The target is a HicB-like antitoxin domain protein from the unclassified Parcubacteria group. Its site combines a strand edge, nearby loops and a helical surface, offering acidic side chains, nonpolar patches and backbone groups to an antibody Fv.

Target sequence: MTRNIKVNKKIKMEVETLYGTFQVILEPEPDMGGYMVTVPKRPDVISWGKTQAHARRMAKEAIECSVEGEMLITFEKEGIVTIKKQRLSLA

Starting Fv: VH: EVKLEESGGGLVQPGGSMKLSCAASGFTFSDAWMNWVRQSPEKGLEWVAEIRNKAKNYAIYYAESVKERFTILRDDSKSSVYLQMNSLRAEDTGIYYCSRRETFLRGLLTHLLDVWGAGTTVTVSS VL: DIQMTQSPTSLSASVGETVTITCRTSENITYFLTWYQQKQGKSPQVLVYNTLILEDGVPSRFSGSGSGTQYSLKINSLQPEDFGTYYCQHYKDKQYTFGGGTKLEIK

The predicted pose of the binder on its target:
Amino acid sequence: MTRNIKVNKKIKMEVETLYGTFQVILEPEPDMGGYMVTVPKRPDVISWGKTQAHARRMAKEAIECSVEGEMLITFEKEGIVTIKKQRLSLA
Amino acid sequence: EVKLEESGGGLVQPGGSMKLSCAASGFTFSDAWMNWVRQSPEKGLEWVAEIRNKAKNYAIYYAESVKERFTILRDDSKSSVYLQMNSLRAEDTGIYYCSRRETFLRGLLTHLLDVWGAGTTVTVSS
Amino acid sequence: DIQMTQSPTSLSASVGETVTITCRTSENITYFLTWYQQKQGKSPQVLVYNTLILEDGVPSRFSGSGSGTQYSLKINSLQPEDFGTYYCQHYKDKQYTFGGGTKLEIK
């Protein structure tokens, strides 16, 4: 008889941003420790935080950056703006 | 400039041994998680080994194909990672790349190898 | 544990064409799928990460997509500098797994 013990605990919460309220899912990150944060409505946004509070703040920032980047790309394609590329680092 | 430079490749007979070196510059090497990846015409890219930093107790992981034959080592004082290869086989022939693991990119969690050296060639031939 | 099957193994195409490269996994994976481009005689470089996100400096004619067990890299309007070999890669449980590669050649 084989026993599987799941220690992964997903925590659902809402994150209020400038562009609306998003559901996010927190779960332990097995390599770094802390929490991985996923955003079901924006699946490419995967952030991380040392604590739940830190992870929530990082998710808010990542969601806002993703929404803003999408809007700017649209404006560039329509000729409204010229985007100067910048490199961002996580501190 | 972030840079990785491999050395130590060459021709070796089956059953032989060889030690590869990788010198790093342009980043805080002691904080980095470092990898070896090899490439052959038959298999393409194949991950070999990872060694983590002091904060992760220098944890080491190997591909099953090289386990117990290869040893990954690091020397933070020399900003270098090494691969000791023993009991070499013809299928170990390839280009060996040193690479750096990146866990965060533009504020997002990821799991990829962002910096690669130019590679060093190992030929195991009878 | 996870097997990654990349197709096609090779592909011939002309400048200006649109091509799609596919990576299929033996089980559902997360969005931590990376595409690498390797030009002849060079080491691999990150092209797309987390399935969808273009690395800095990558032209918008490249796009990634997929979920679950199937992932794709699409290249619109091929340029001469796009020829080379492409690899998908996934990471799970302390292991990196690469697809077998796709060699993209000029026709």

Every structure and outcome here is predicted by computation, and none is measured. Numbering runs sequentially along each chain, without an antibody scheme. Residues labelled heavy-chain or light-chain are the binder's, and each mutant is compared with the parent sequence, the best design up to that point.

What does light-chain N50D do? The mutant ranks worse and is dropped. Asn50, in CDR-L2, only grazes target Asp44 and Ile46, and with aspartate there the complex cannot be modelled confidently. Placing a negative charge near target Asp44 may be the cause.

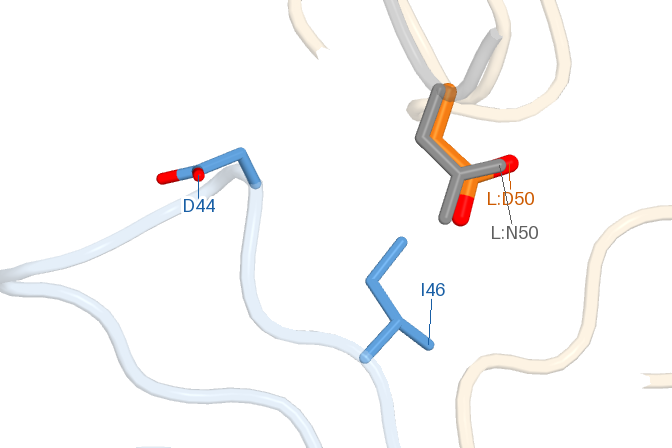
Light-chain N50D overlaid on the parent pose near target Asp44 and Ile46, with the old side chain gray, the new one orange and target residues blue. These views use one predicted model apiece and draw its polar contacts as dashes; the description keeps to bonds found in a majority of the models.

How does heavy-chain K56F in CDR-H2 fare? It ranks far better and becomes the parent sequence. The lysine hydrogen-bonds to the backbone of target Asp31 and rests on Met32, whereas phenylalanine packs against both Met32 and Trp48, a nonpolar patch that plausibly suits a ring. The pose also shifts: heavy-chain Arg101 loses its salt bridge to target Asp31, but heavy-chain Phe104 and Arg106 reach target helix residues Met58, Ala62 and Cys65.

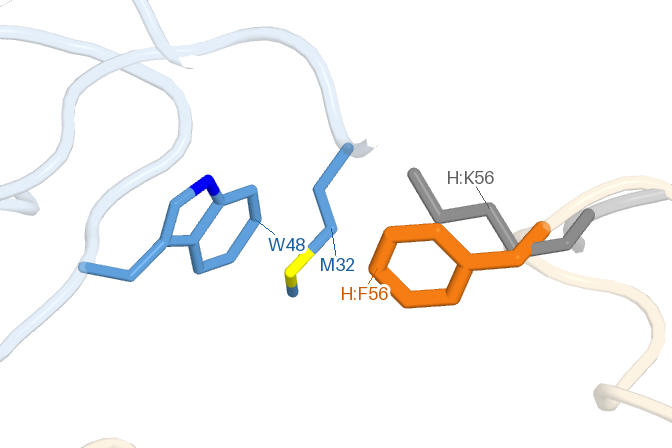
Heavy-chain K56F with target Met32 and Trp48, the old binder overlaid on the new pose.

What follows from light-chain I53K, D56E and K94Y together? The mutant ranks far worse and is discarded. In the parent, these positions respectively lie against target Asp44, brush Lys85 and pack on Asp31. No reliable pose remains. Removing a positive charge beside target Asp31 could matter, but the three effects cannot be separated.

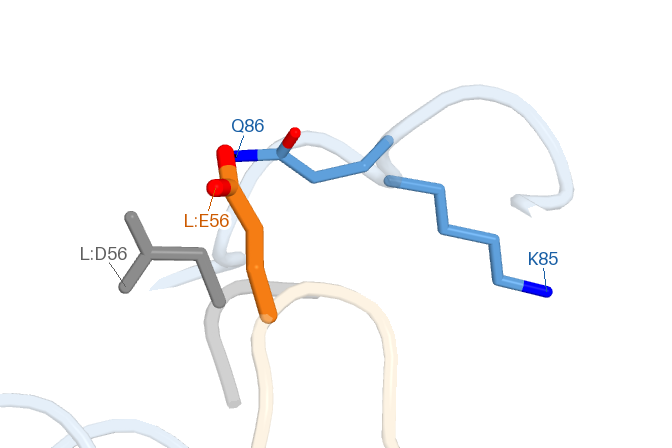
Light-chain D56E with target Lys85 and Gln86.

And heavy-chain W33F in CDR-H1? This ranks worse, so the parent stays. Tryptophan packs against target Met32, while the smaller ring makes no consistent contact, suggesting that it falls short in this setting. Light-chain Ile53 also loses its hold on target Asp44.

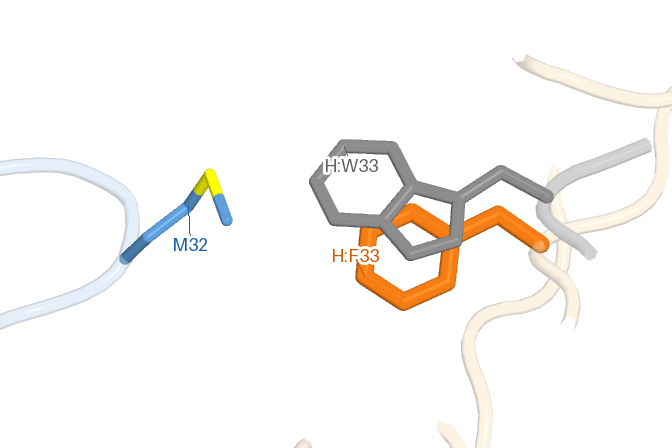
Heavy-chain W33F with target Met32.

What is the effect of heavy-chain E102L in CDR-H3? The ranking is essentially unchanged, and the change is not kept. Neither glutamate nor leucine steadily touches the target, which may explain why losing the charge matters little.

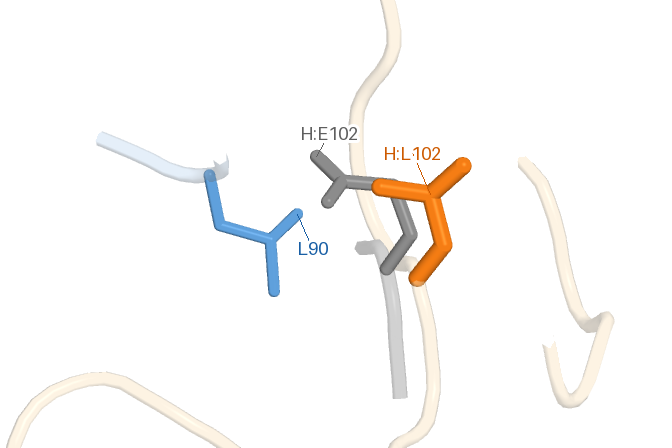
Heavy-chain E102L with target Leu90.

What about heavy-chain R106M with G107I? The pair ranks far worse and is rejected. In the parent's CDR-H3, Arg106 makes a backbone hydrogen bond with target Ala62, packs on Cys65 and forms a salt bridge with Glu68, while the Gly107 backbone bonds to target Ser47. The mutant has no dependable pose; a branched side chain may crowd the glycine's place, though the arginine is lost too.

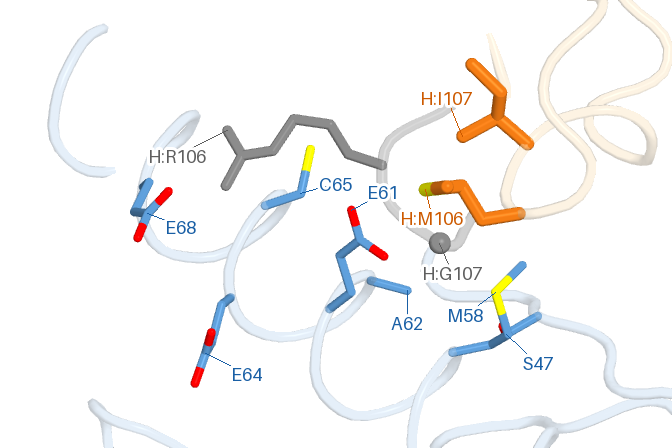
Heavy-chain R106M and G107I overlaid on the parent pose near target Ser47, Ala62, Cys65 and Glu68.

How does light-chain T51N compare? It ranks about level with the parent, which is retained. Neither residue at this CDR-L2 position keeps contact with the target. Light-chain Ser60 lets go of target Glu76 and Lys77 without evident cost, so those contacts seem dispensable.

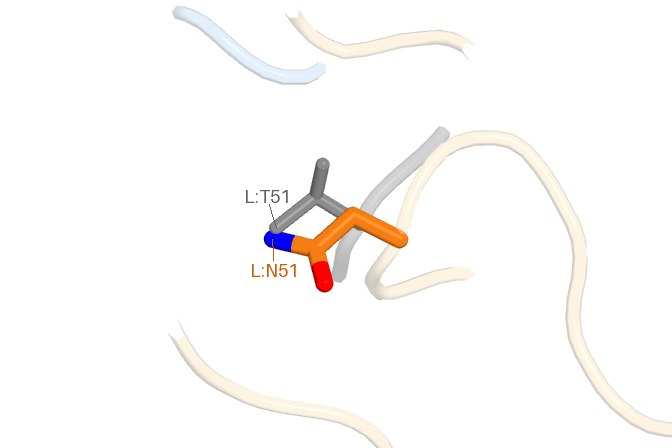
Light-chain T51N, with no target residue close enough to draw.

What if light-chain T51N comes with I29L and E55A? The mutant ranks better, and all three changes enter the parent sequence. None of these CDR-L1 and CDR-L2 positions steadily meets the target before or after, so contacts do not explain the gain. T51N alone is neutral, which points to the other changes or the combination.

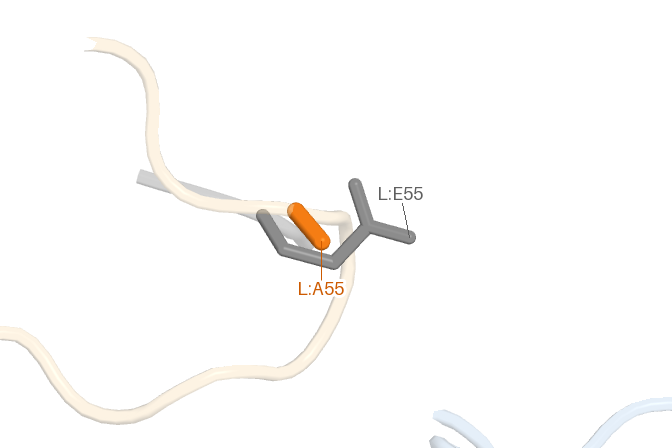
Light-chain E55A, with no target residue close enough to draw.

How do heavy-chain L109F and light-chain Y31R fare together? They rank far worse and are left behind. Phenylalanine keeps the leucine's backbone bond to target Ile46 and its packing, adding Glu29 and Met36. Arginine, like the tyrosine, lies on target Ile46, and also bonds to the Pro43 backbone. However, the pose moves, and CDR-H3 loses contacts with target Ser47, Met58 and Cys65, perhaps outweighing the local gains.

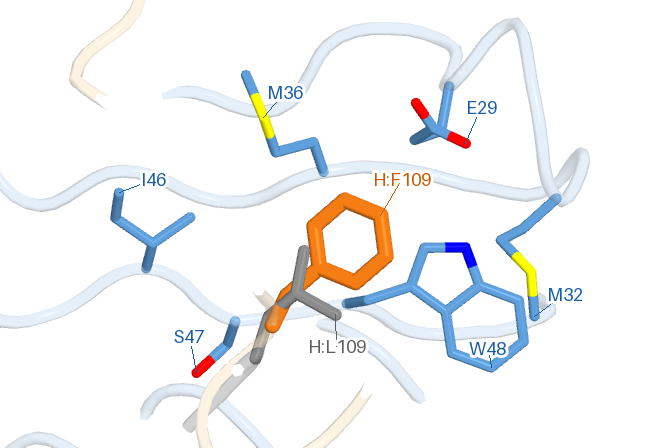
Heavy-chain L109F with target Glu29, Met32, Met36, Ile46, Ser47 and Trp48.

What does heavy-chain G107M do alone? It ranks far worse, leaving the parent in place. Glycine's backbone bonds to target Ser47, but with methionine no convincing pose emerges. This single change suggests there is little room for a side chain between the target's strand and helix.

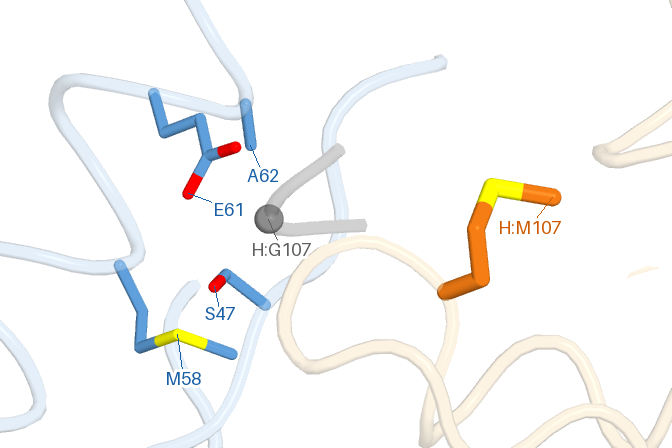
Heavy-chain G107M overlaid on the parent pose near target Ser47, Met58, Glu61 and Ala62.

What happens when heavy-chain W33F is paired with T103P? The mutant ranks better and takes over as the parent sequence. Phe33 packs on target Met32 as tryptophan does, and Pro103, like threonine, just skims it. Heavy-chain Phe56 regains target Trp48, and heavy-chain Leu109 picks up Glu29. Proline may stiffen CDR-H3 helpfully, but it is never tested alone, and the light chain has also changed since W33F ranked worse.

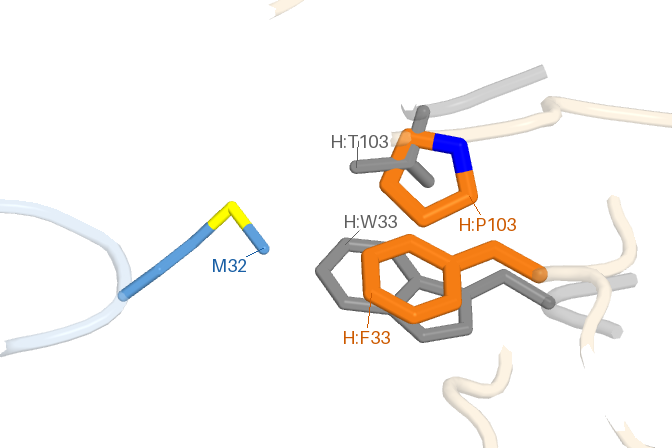
Heavy-chain W33F and T103P with target Met32.

What comes of heavy-chain G107V with light-chain F32S? This mutant ranks far worse and is set aside. Valine keeps the backbone bond to target Ser47 and presses against Met58, Glu61 and Ala62, while heavy-chain Phe104 and Leu108 lose helix contacts, consistent with crowding. Serine gives up most of the light-chain ring's packing on target Asp44 and Ile46, which could also contribute.

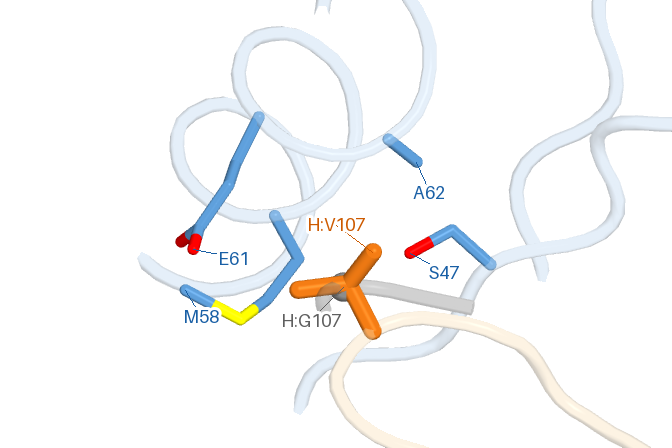
Heavy-chain G107V with target Ser47, Met58, Glu61 and Ala62.

How about heavy-chain R106I and G107S plus light-chain I53V? The trio ranks far worse and is not adopted. The parent residues bond to target Ala62, bond to Ser47 and graze Asp44, respectively; the mutant cannot be placed with confidence. Even serine may be too much in place of glycine, although its companions cloud that reading.

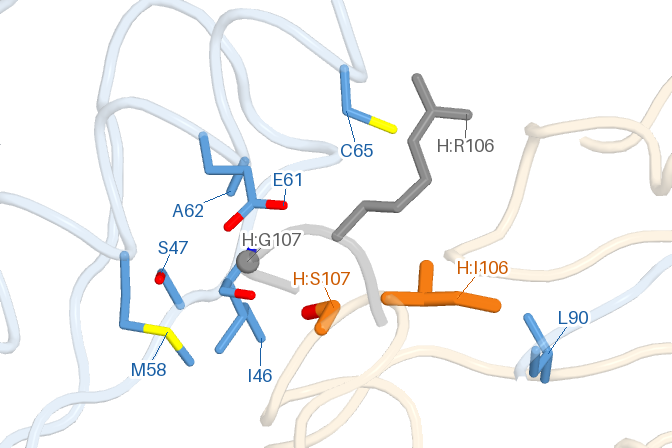
Heavy-chain R106I and G107S overlaid on the parent pose near target Ser47, Met58, Ala62 and Cys65.

What results from heavy-chain R106S with light-chain F32G? The ranking barely moves, and the parent stands. Serine preserves the arginine's backbone bond with target Ala62 and its packing on Cys65, so the long, charged side chain appears unnecessary. Glycine sheds most of the phenylalanine's contact with target Asp44 and Ile46, which is tolerated in this pairing.

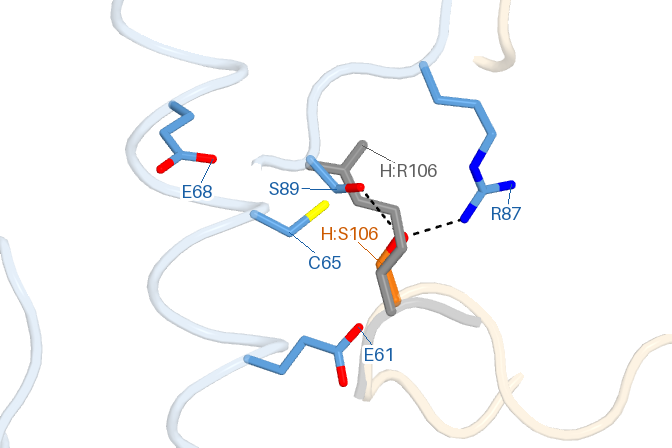
Heavy-chain R106S with target Glu61, Cys65, Glu68 and Arg87.

Where does heavy-chain G26T with R101V land? It ranks about the same and is not carried forward. Position 26, in CDR-H1, has no steady target contact either way, and valine forfeits only the arginine's slight touch on target Met32. Contacts with target Glu29 give way to others on Met32, Thr38 and Trp48, apparently an even trade.

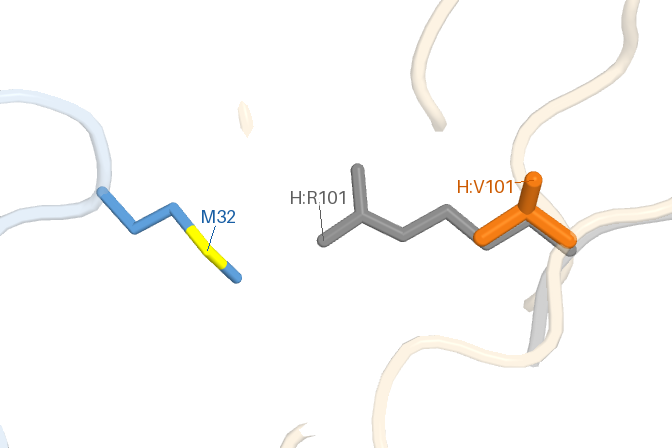
Heavy-chain R101V with target Met32.

What do heavy-chain G107F and D114Q bring? They rank far worse, and neither is kept. Position 114 makes no lasting target contact before or after. The new ring lies against target Met58, Glu61 and Ala62, and the backbone bond to Ser47 survives, but the pose shifts. Heavy-chain Phe56 loses target Trp48 and heavy-chain Phe104 loses Met58, as though the added bulk displaces the binder.

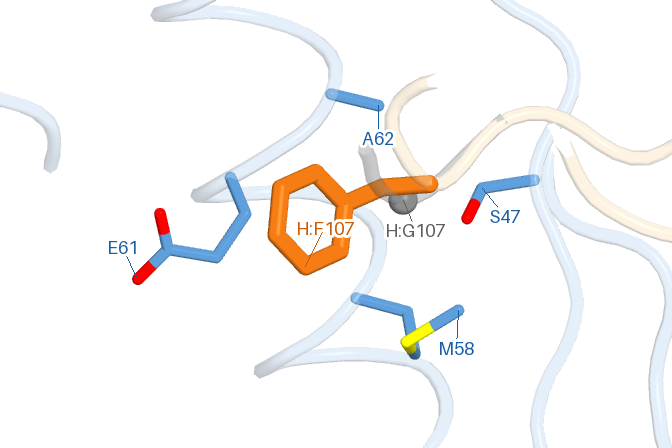
Heavy-chain G107F with target Ser47, Met58, Glu61 and Ala62.

What is the outcome of heavy-chain L105A with light-chain T30S? The mutant ranks far worse, so the parent continues. Position 105 has no steady target contact with either side chain, and serine loses just a faint touch on target Ile46. Direct contacts hardly explain such a drop. An indirect effect on loop shape is possible, since contacts with target Glu29 and Asp44 disappear elsewhere.

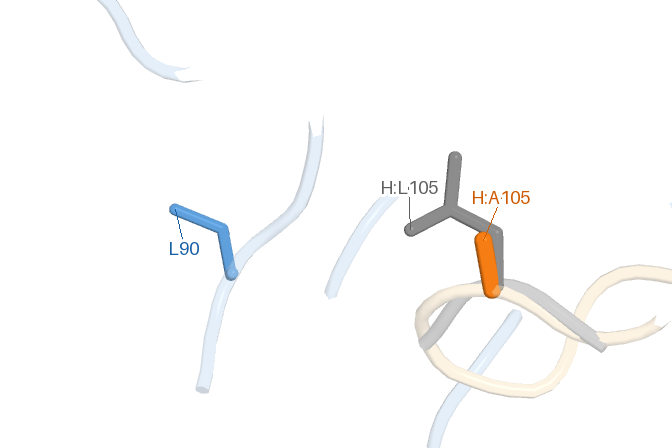
Heavy-chain L105A with target Leu90.

How do heavy-chain G107K and L108M fare with light-chain I53Q? They rank far worse and are discarded. Lysine keeps the backbone bond to target Ser47, packs against the helix and adds a salt bridge with Glu61. Glutamine turns a glancing contact with target Asp44 into hydrogen bonds. Methionine, however, trades the leucine's packing on target Val45 and Ala62 for Ile46. The new polar bonds seemingly cannot offset replacing the glycine, the leucine or both.

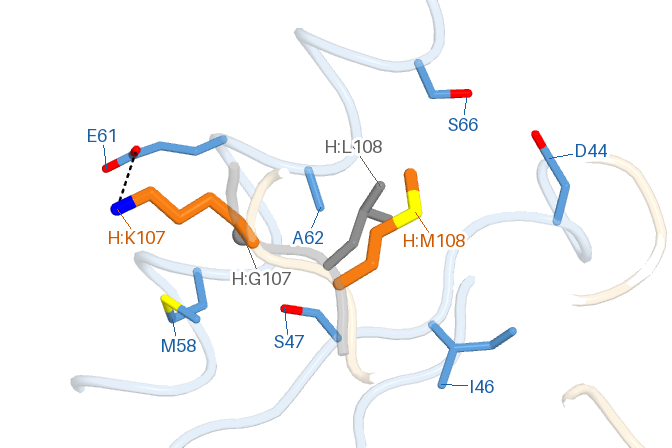
Heavy-chain G107K and L108M with target Asp44, Ile46, Ser47, Met58, Glu61 and Ala62.

The best design overall carries heavy-chain W33F, K56F and T103P with light-chain I29L, T51N and E55A. It ranks far better than the start, and its interface is predicted with confidence.

Final Fv: VH: EVKLEESGGGLVQPGGSMKLSCAASGFTFSDAFMNWVRQSPEKGLEWVAEIRNKAFNYAIYYAESVKERFTILRDDSKSSVYLQMNSLRAEDTGIYYCSRREPFLRGLLTHLLDVWGAGTTVTVSS VL: DIQMTQSPTSLSASVGETVTITCRTSENLTYFLTWYQQKQGKSPQVLVYNNLILADGVPSRFSGSGSGTQYSLKINSLQPEDFGTYYCQHYKDKQYTFGGGTKLEIK

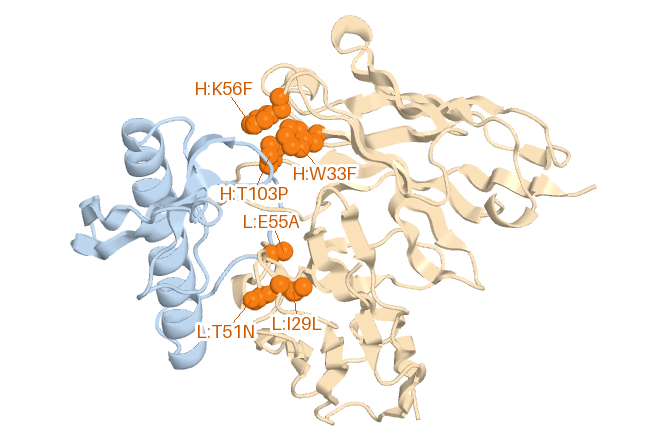
The final complex, with the target pale blue, the binder pale orange and side chains that differ from the start as orange spheres.

For this target, the predictions favor aromatic side chains around its Met32, Trp48 and Met58, supplied by heavy-chain Phe33, Phe56 and Phe104, with Phe56 the clearest single gain. They also favor a CDR-H3 whose backbone bonds to target Ala62, Ser47 and Ile46 through heavy-chain positions 106, 107 and 109. Position 106 can apparently be arginine or serine, but 107 is best left as glycine, since every mutant replacing it ranks far worse. Leucines at heavy-chain 105, 108 and 109 look worth keeping, though each is changed only alongside other residues.

The target's acidic residues are met by polar partners: heavy-chain Arg52 and light-chain Tyr91 and Lys94 at Asp31, and light-chain Tyr31 at Glu29. The predictions argue against an acid at light-chain 50, near target Asp44, and against extra bulk at the tip of CDR-H3, even when it adds contacts.